Mutating a minibinder against a DUF3305 domain-containing protein

The target is a DUF3305 domain-containing protein from unclassified Hyphomicrobiales, possibly a single domain of it: MIEMEMTLGLVVERRRSSHPWSVAAGQEFSWLPVQVLGEPPATASWTALDGNDELMRFYAGQVMLSVYSTDTANYRDNLASGLPKLWVAMLRSDGDPALDIVAISADPAEGEAWTEAGRYLVETLDMSDEIAAELARFIADHHVERPIIKRKRDRAPPDVRWRAEPTVAERAAVDDPGAGGS

The starting design is a 68-residue helical minibinder: SMKEKLEAIAKVLKGDSEARQFMSAIMKKFESGMSEEEIREILEEFLEDKKAENDTEDIREAFRILNQ

Predicted starting complex, target first:
């Protein structure tokens, strides 16, 4: 398994809500990741960038985007969607930085799993052209079709010639997928 | 059940960031013991506001789920 890591900066937007339903739900603020920076600045995490009490942008800190060769089909689906995205998993905090940034991913299946787990606030933002290009290059260099569920001869990727057809009943489920970095 | 309704509404509204954040908070309040009547009142107020901003099919579906 091959891994690529990109260390990025994350900018989040904090929006105050004064709606009665927001207060009743205990939600004075909502949080939205709004920008990813290819070169993280030297600024401290949670530095206020601009705005006011109603709408403020913060530099939330560094995030590491990990990309794995075992997940390239998922990244390819993301890029083919016409509007590639990044998923950011966050936790609300009781402290003054009211938000903890947990993880970022380019894998839509990972983003959905985080959402279904129910404990994260999961939001998306658009993938920059630079990140999309890096991801596309990684896919081109490392994508290997894994035909573990194929019953027959469907195997044309150049590097899978010698593992063309697992038998029906037994096969290792797949090569073990790498953990997503945490 | 109200829990099932909240989960279904959250899925319907997953394309709206404010709705995702609100639904997460309201589900936590429900799990912490807020009554179903209070949950319904808060959720109706939210959905009415969203409808006034932009009356989408997703908002209409959320109302249908809430009301049966």
């Amino acid at each position: 398994m091959i891994e690529m890591e990109m260390t990025l900066g994350l900018v989040v937007e904090r929006r105050r809500s004064s709606h009665p339903w927001s207060v009743a739900a205990g939600q004075e603020f909502s949080w939205l990741p709004v920008q990813v920076l290819g070169e993280p600045p030297a600024t401290a995490s949670w530095t206020a960038l601009d705005g006011n009490d109603e709408l403020m942008r913060f530099y939330a800190g560094q995030v590491m985007l990990s990309v794995y060769s075992t997940d390239t089909a998922n990244y390819r689906d993301n890029l083919a969607s016409g509007l590639p995205k990044l998923w950011v998993a966050m936790l609300r905090s009781d402290g003054d930085p009211a938000l903890d940034i947990v993880a970022i991913s380019a894998d839509p299946a990972e983003g959905e799993a985080w959402t279904e787990a129910g404990r994260y606030l999961v939001e998306t933002l658009d993938m920059s052209d630079e990140i999309a290009a890096e991801l596309a290059r990684f896919i081109a260099d490392h994508h290997v079709e894994r035909p573990i569920i194929k019953r027959k001869r469907d195997r044309a990727p150049p590097d899978v010639r010698w593992r063309a057809e697992p038998t029906v009943a037994e096969r290792a489920a797949v090569d073990d997928p790498g953990a997503g970095g945490s | 059940s109200m829990k099932e309704k909240l989960e279904a509404i959250a899925k319907v509204l997953k394309g709206d960031s404010e709705a995702r954040q609100f639904m997460s908070a309201i589900m936590k309040k429900f799990e912490s013991g807020m009554s179903e009547e209070e949950i319904r009142e808060i959720l109706e107020e939210f959905l009415e506001d969203k409808k006034a901003e932009n009356d989408t099919e997703d908002i209409r579906e959320a109302f249908r789920i809430l009301n049966q």

The site includes a helical stretch of the target bearing Trp21, Ala24 and Ala25, strands bearing Trp31, Arg92, Leu121 and Glu123, and neighbouring loops. Binder helix 2 lies across these features, while helix 3 meets target Trp21. All structures, and all judgements of whether binding rises, falls or holds, come from computation rather than experiment. Each mutant is made from the running best and compared with it.

E18F is predicted to be neutral. In helix 2, binder Glu18 rests against target Trp21; phenylalanine keeps that contact and also reaches target Ser17 and Ser30. The extra contact brings no evident advantage, and the starting design is retained.

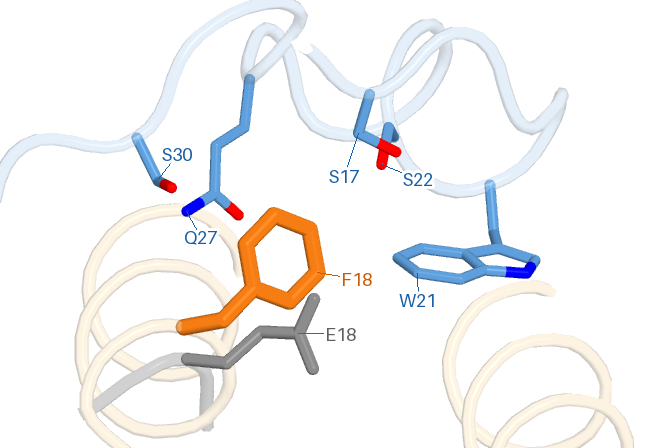
E18F near target Ser17, Trp21 and Ser30, with the old side chain gray, the new one orange and target residues blue. Here and below, any dashes link polar atoms that lie close in one sampled model; the text goes by what most predictions agree on, which may be fewer bonds.

F22P+E45D+F46K is expected to reduce affinity. All three original residues, in binder helices 2 and 3, touch target Trp21, and Phe22 also meets target Ala25. The mutant cannot be placed reliably, so its contacts are unknown. Proline may disrupt helix 2, and lysine is a poor replacement for a hydrophobic ring.

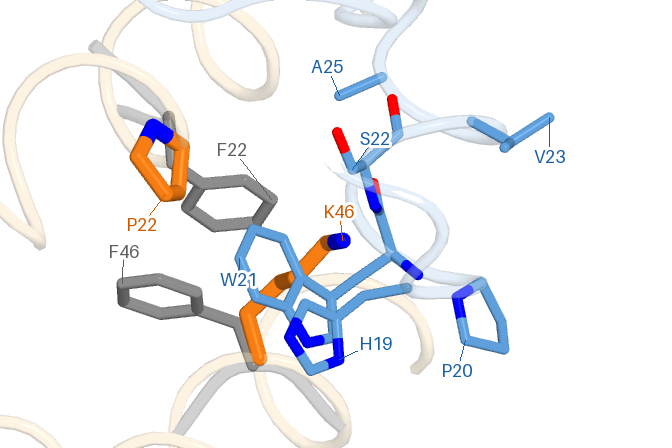
F22P and F46K overlaid on the earlier pose, near target Trp21 and Ala25.

Q21T+E45A+F46R is predicted to bind more weakly. Binder Gln21, in helix 2, normally hydrogen-bonds to target Arg92, Glu123 and the Trp31 backbone. Threonine is probably too short to span these partners, and the other mutations alter two contacts with target Trp21. With no dependable pose, the cause remains uncertain.

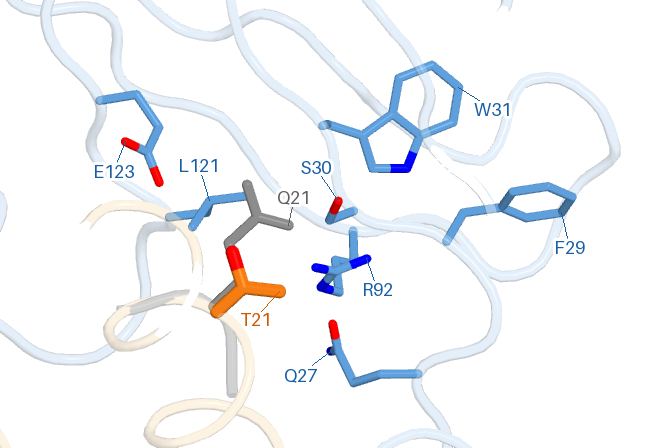
Q21T overlaid on the earlier pose, among target Trp31, Arg92, Leu121 and Glu123.

With E45D alone, predicted binding is unchanged. The shorter acid in binder helix 3 still lies against target Trp21, suggesting that either length serves. The mutation is not kept.

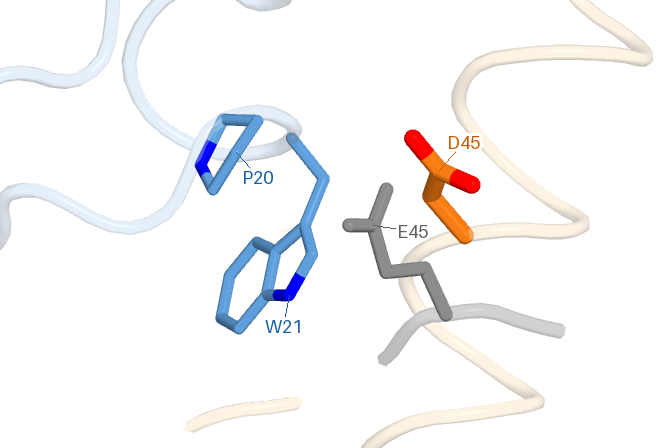
E45D beside target Pro20 and Trp21.

Q21V+I26V is expected to hurt, and the starting design remains the running best. Valine cannot make the side-chain hydrogen bonds of binder Gln21, whereas binder Ile26 only grazes target Ala25. The first mutation is therefore the likelier cause, though no trustworthy pose is available to check this.

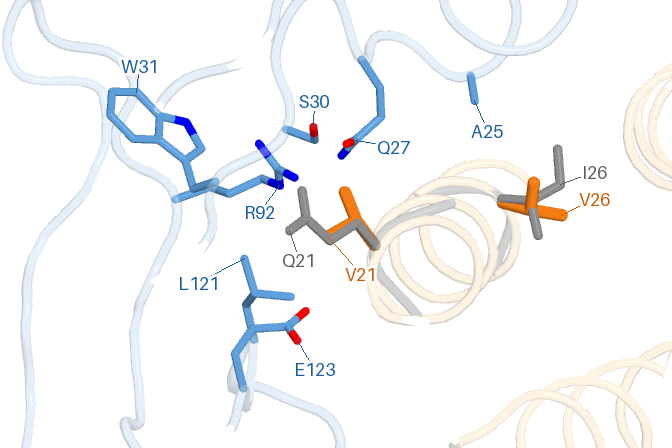
Q21V and I26V overlaid on the earlier pose, near target Ala25, Trp31, Arg92 and Glu123.

S24N is predicted to be beneficial and becomes the running best. Binder Ser24, in helix 2, has no lasting contact. Asparagine hydrogen-bonds to target Arg92 and lies against Leu121, while binder Lys28 gains a bond to the Arg92 backbone. The longer amide apparently reaches partners that serine cannot.

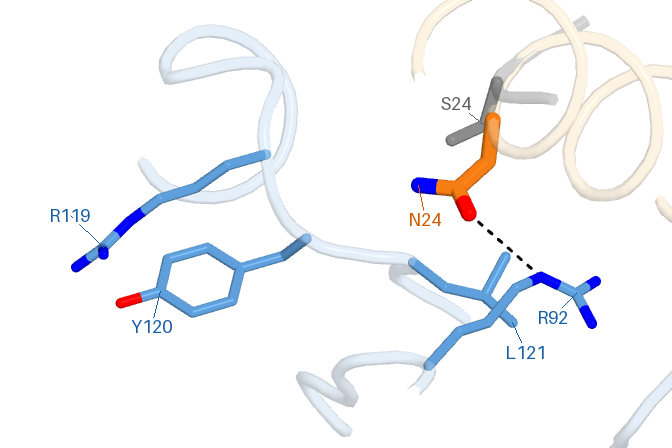
S24N beside target Arg92, Tyr120 and Leu121.

K28Y+K29Q+F46M is expected to enhance affinity greatly, and all three mutations are carried forward. Binder Tyr28 trades the lysine's backbone bond for packing against target Arg92 and Ser93 and a hydrogen bond to Asp94. Binder Gln29 adds a bond to the backbone of target Ala25, and Met46 preserves the contact with target Trp21. A neutral ring plausibly suits arginine better than another positive charge does, but the gain belongs to the set.

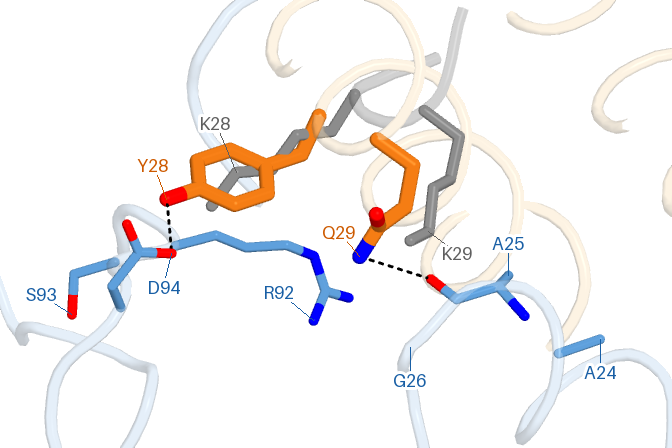
K28Y and K29Q near target Ala25, Arg92, Ser93 and Asp94.

Y28H+Q29E+M46V is predicted to be strongly deleterious. No convincing pose emerges. Histidine offers target Arg92 a smaller ring, glutamate cannot ordinarily donate a hydrogen bond to the backbone of target Ala25, and valine may fall short of target Trp21. Any of these could contribute.

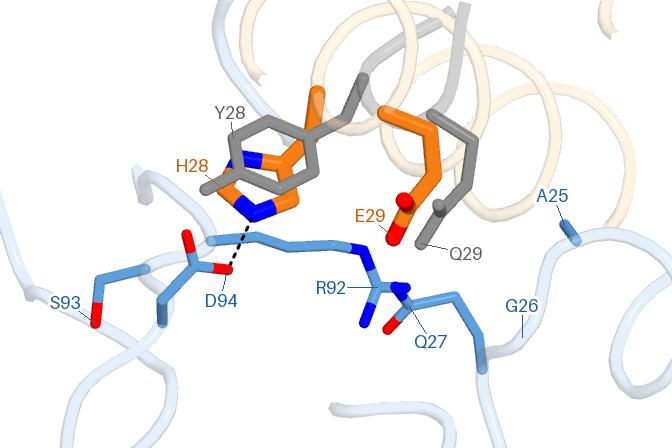
Y28H and Q29E near target Ala25, Arg92 and Asp94.

Y28F leaves predicted binding about the same. Removing the hydroxyl loses the bond to target Asp94 but preserves packing against Arg92 and Ser93. The ring thus seems to matter more than the hydrogen bond. Binder Tyr28 stays.

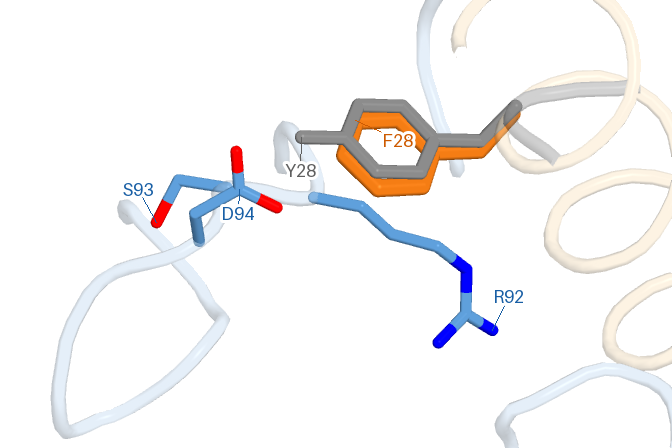
Y28F against target Arg92, Ser93 and Asp94.

K14R+E18R+Q21R is predicted to bind far more weakly. Binder Lys14, in a loop, has no regular partner, but Glu18 now hydrogen-bonds to target His19, and Gln21 holds its polar network. Arginine at 21 may be too bulky and may repel target Arg92, although the mutant's placement is too uncertain to tell.

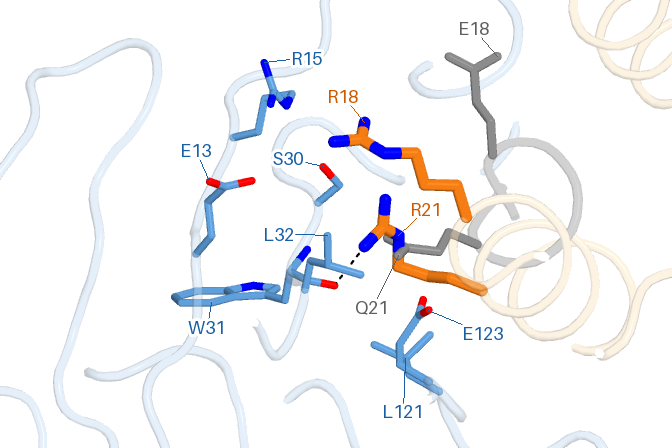
Q21R and E18R near target Arg15, Trp31, Leu121 and Glu123.

For Y28R+Q29R, predicted binding is reduced. Binder Arg29 keeps the glutamine's contacts with target Ala25. Binder Arg28, however, brings a positive charge close to target Arg92 and loses Ser93 and Asp94, and several neighbouring contacts with Arg92 disappear. Repulsion is a reasonable explanation.

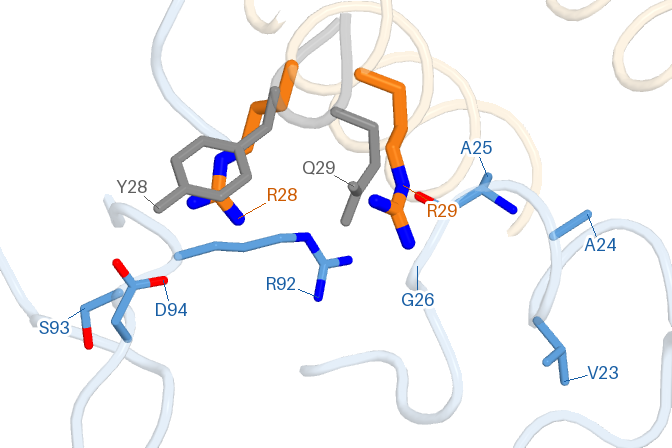
Y28R and Q29R near target Ala25, Arg92 and Asp94.

S17R+E45D is expected to help and becomes the running best. In helix 2, binder Ser17 only brushes target Glu123, whereas arginine extends to pack against target Leu32. Binder Lys11, in helix 1, also gains a salt bridge to target Glu116. Asp45 stays against target Trp21, and since E45D alone was predicted to be neutral in the starting design, Arg17 probably supplies the benefit.

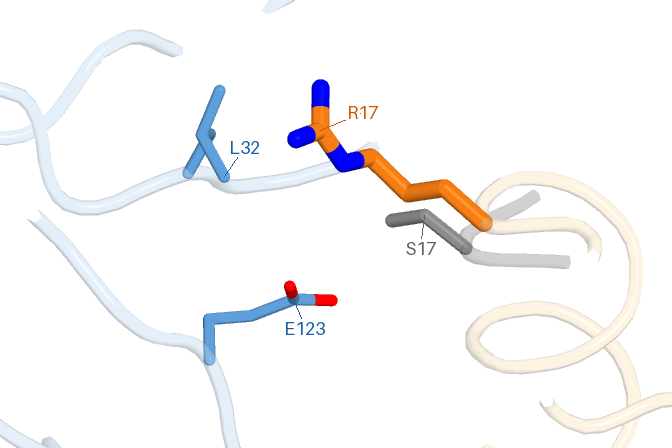
S17R beside target Leu32 and Glu123.

R20Y+Y28Q+Q29N is expected to reduce affinity sharply. Binder Tyr20, in helix 2, touches target Leu121 and bonds to the Val122 backbone, but forfeits the arginine's salt bridge to Glu123. Binder Gln28 retains only target Arg92, and Asn29 keeps its backbone bond to target Ala25 without the packing. The new contacts apparently cannot offset losing a charge pair and a ring together.

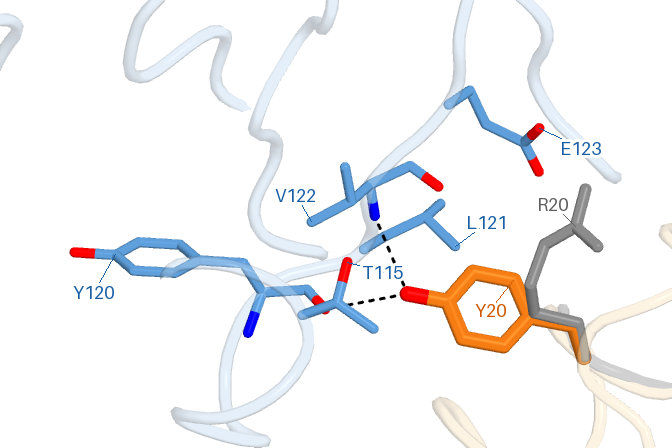
R20Y near target Leu121, Val122 and Glu123.

M27W+I42A is predicted to bind much more weakly. Binder Met27, in helix 2, skims target Gly118, and tryptophan settles against both Gly118 and Arg119. In helix 3, however, Ile42 covers target Trp21, Ala24 and Ala25, while alanine scarcely reaches Trp21. Binder Glu18 also loses its contact with that ring. Stripping this hydrophobic patch is the likely cost, though the bulky tryptophan may share the blame.

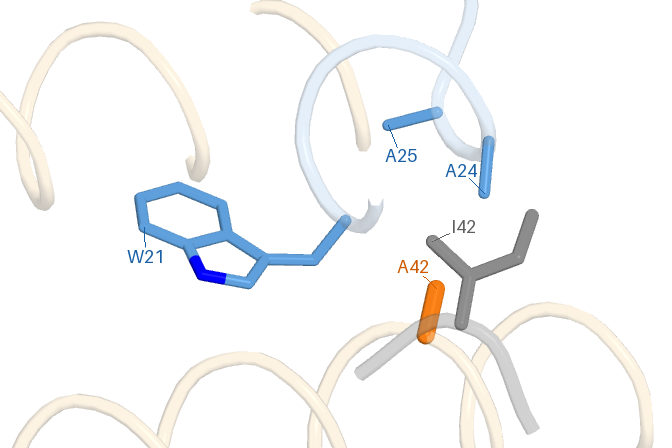
I42A facing target Trp21, Ala24 and Ala25.

K11Y+Q21S+A25E is predicted to be deleterious. Binder Tyr11 exchanges the salt bridge to target Glu116 for packing and a hydrogen bond to Glu112. Binder Glu25 adds a salt bridge to target Arg92, which the alanine only touched. Yet binder Ser21 bonds only to target Gln27, abandoning the glutamine's network, and binder Asn24 loses Arg92 and Tyr120. These central losses appear to outweigh the gains.

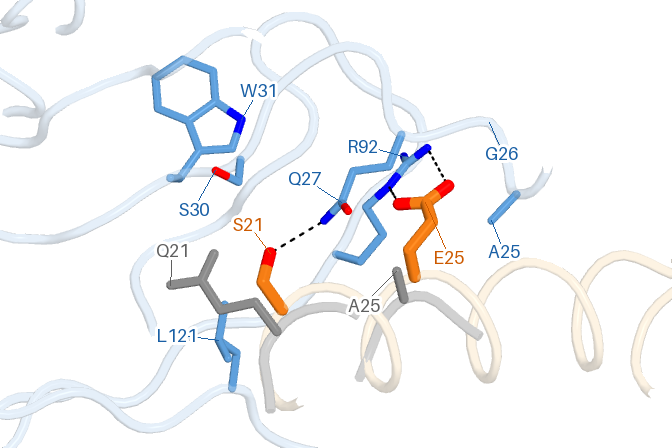
Q21S and A25E near target Gln27, Trp31, Arg92 and Leu121.

With K14R+S32K+E38R, predicted binding is improved, and the mutant becomes the running best. None of the original residues has a stable target contact. Binder Arg14 now forms salt bridges to target Glu112 and Glu116 and leans on Thr115; Lys32, in helix 2, pairs with target Asp94; and Arg38, in helix 3, just grazes target Ala24. Complementary charge at the edges is the probable reason. It also suggests that K14R was not the main fault in K14R+E18R+Q21R.

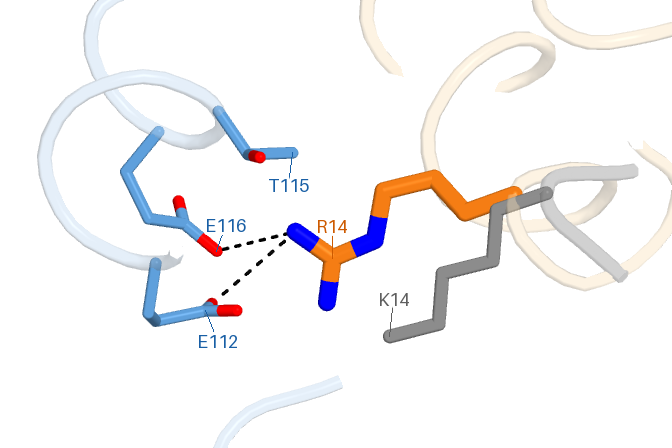
K14R beside target Glu112, Thr115 and Glu116.

N24K+Y28K+D45E is expected to hurt considerably. Binder Lys24 still touches target Leu121, but swaps bonds to Arg92 and the Tyr120 backbone for one to the Gly118 backbone. Binder Lys28 hardly meets target Arg92, and the salt bridges to Glu116 vanish. Binder Glu45 keeps its contact with target Trp21, so the two lysines beside a positive target residue are the likelier cause.

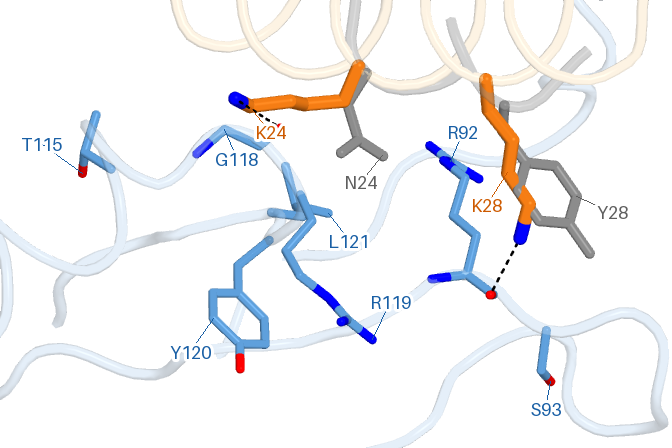
N24K and Y28K near target Arg92, Gly118, Tyr120 and Leu121.

R17N+I26Q+D49V is predicted to be highly deleterious. Binder Asn17 no longer reaches target Leu32 or Glu123, and Gln26 loosens the packing against target Ala25. In helix 3, Val49 still touches target Trp21 but lacks the aspartate's hydrogen bonds to it and to His19. All three positions lose something, so none can be singled out.

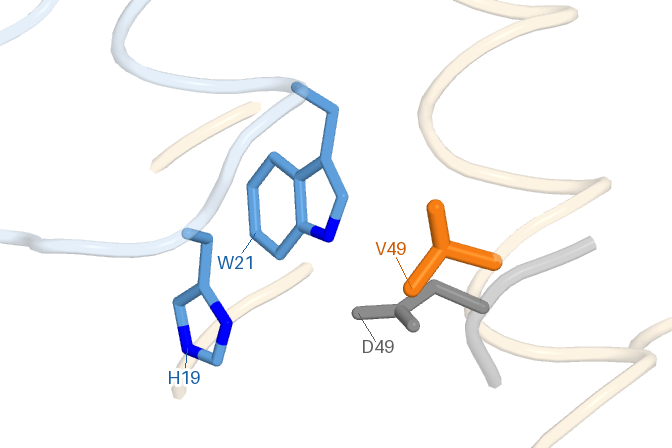
D49V beside target His19 and Trp21.

The best design overall carries K14R+S17R+S24N+K28Y+K29Q+S32K+E38R+E45D+F46M. It has a confidently modelled interface and is predicted to bind far more tightly than the starting design: SMKEKLEAIAKVLRGDREARQFMNAIMYQFEKGMSEERIREILEDMLEDKKAENDTEDIREAFRILNQ

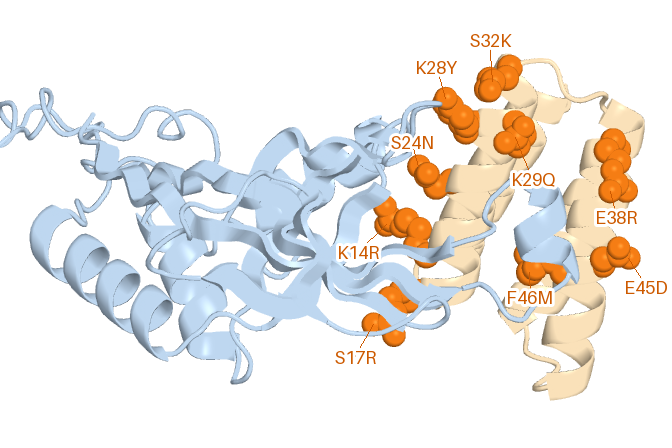
The final complex, with the target pale blue, the binder pale orange and side chains that differ from the start as orange spheres.

The predictions favor a binder that surrounds target Trp21 and Ala25 with substantial hydrophobic side chains, here Phe22, Ile26, Ile42 and Met46, with Asp49 hydrogen-bonding to target His19 and Trp21. Along helix 2 they favor neutral amides: Gln21 spanning the target strands, Asn24 engaging target Arg92, and Gln29 reaching the backbone of target Ala25. Position 28 does best with tyrosine or phenylalanine against target Arg92. Positive residues suit the margins, with binder Lys11 and Arg14 at target Glu116, Arg17 and Arg20 near Glu123, and Lys32 at Asp94. Position 45 accepts either acid, and position 18 tolerates phenylalanine.

The predictions disfavor replacing binder Gln21, crowding target Arg92 with positive charge, putting proline in helix 2, and shrinking or charging the hydrophobic residues around target Trp21. These cautions come from mutants with several mutations each, so they are firmer as patterns than as verdicts on single residues.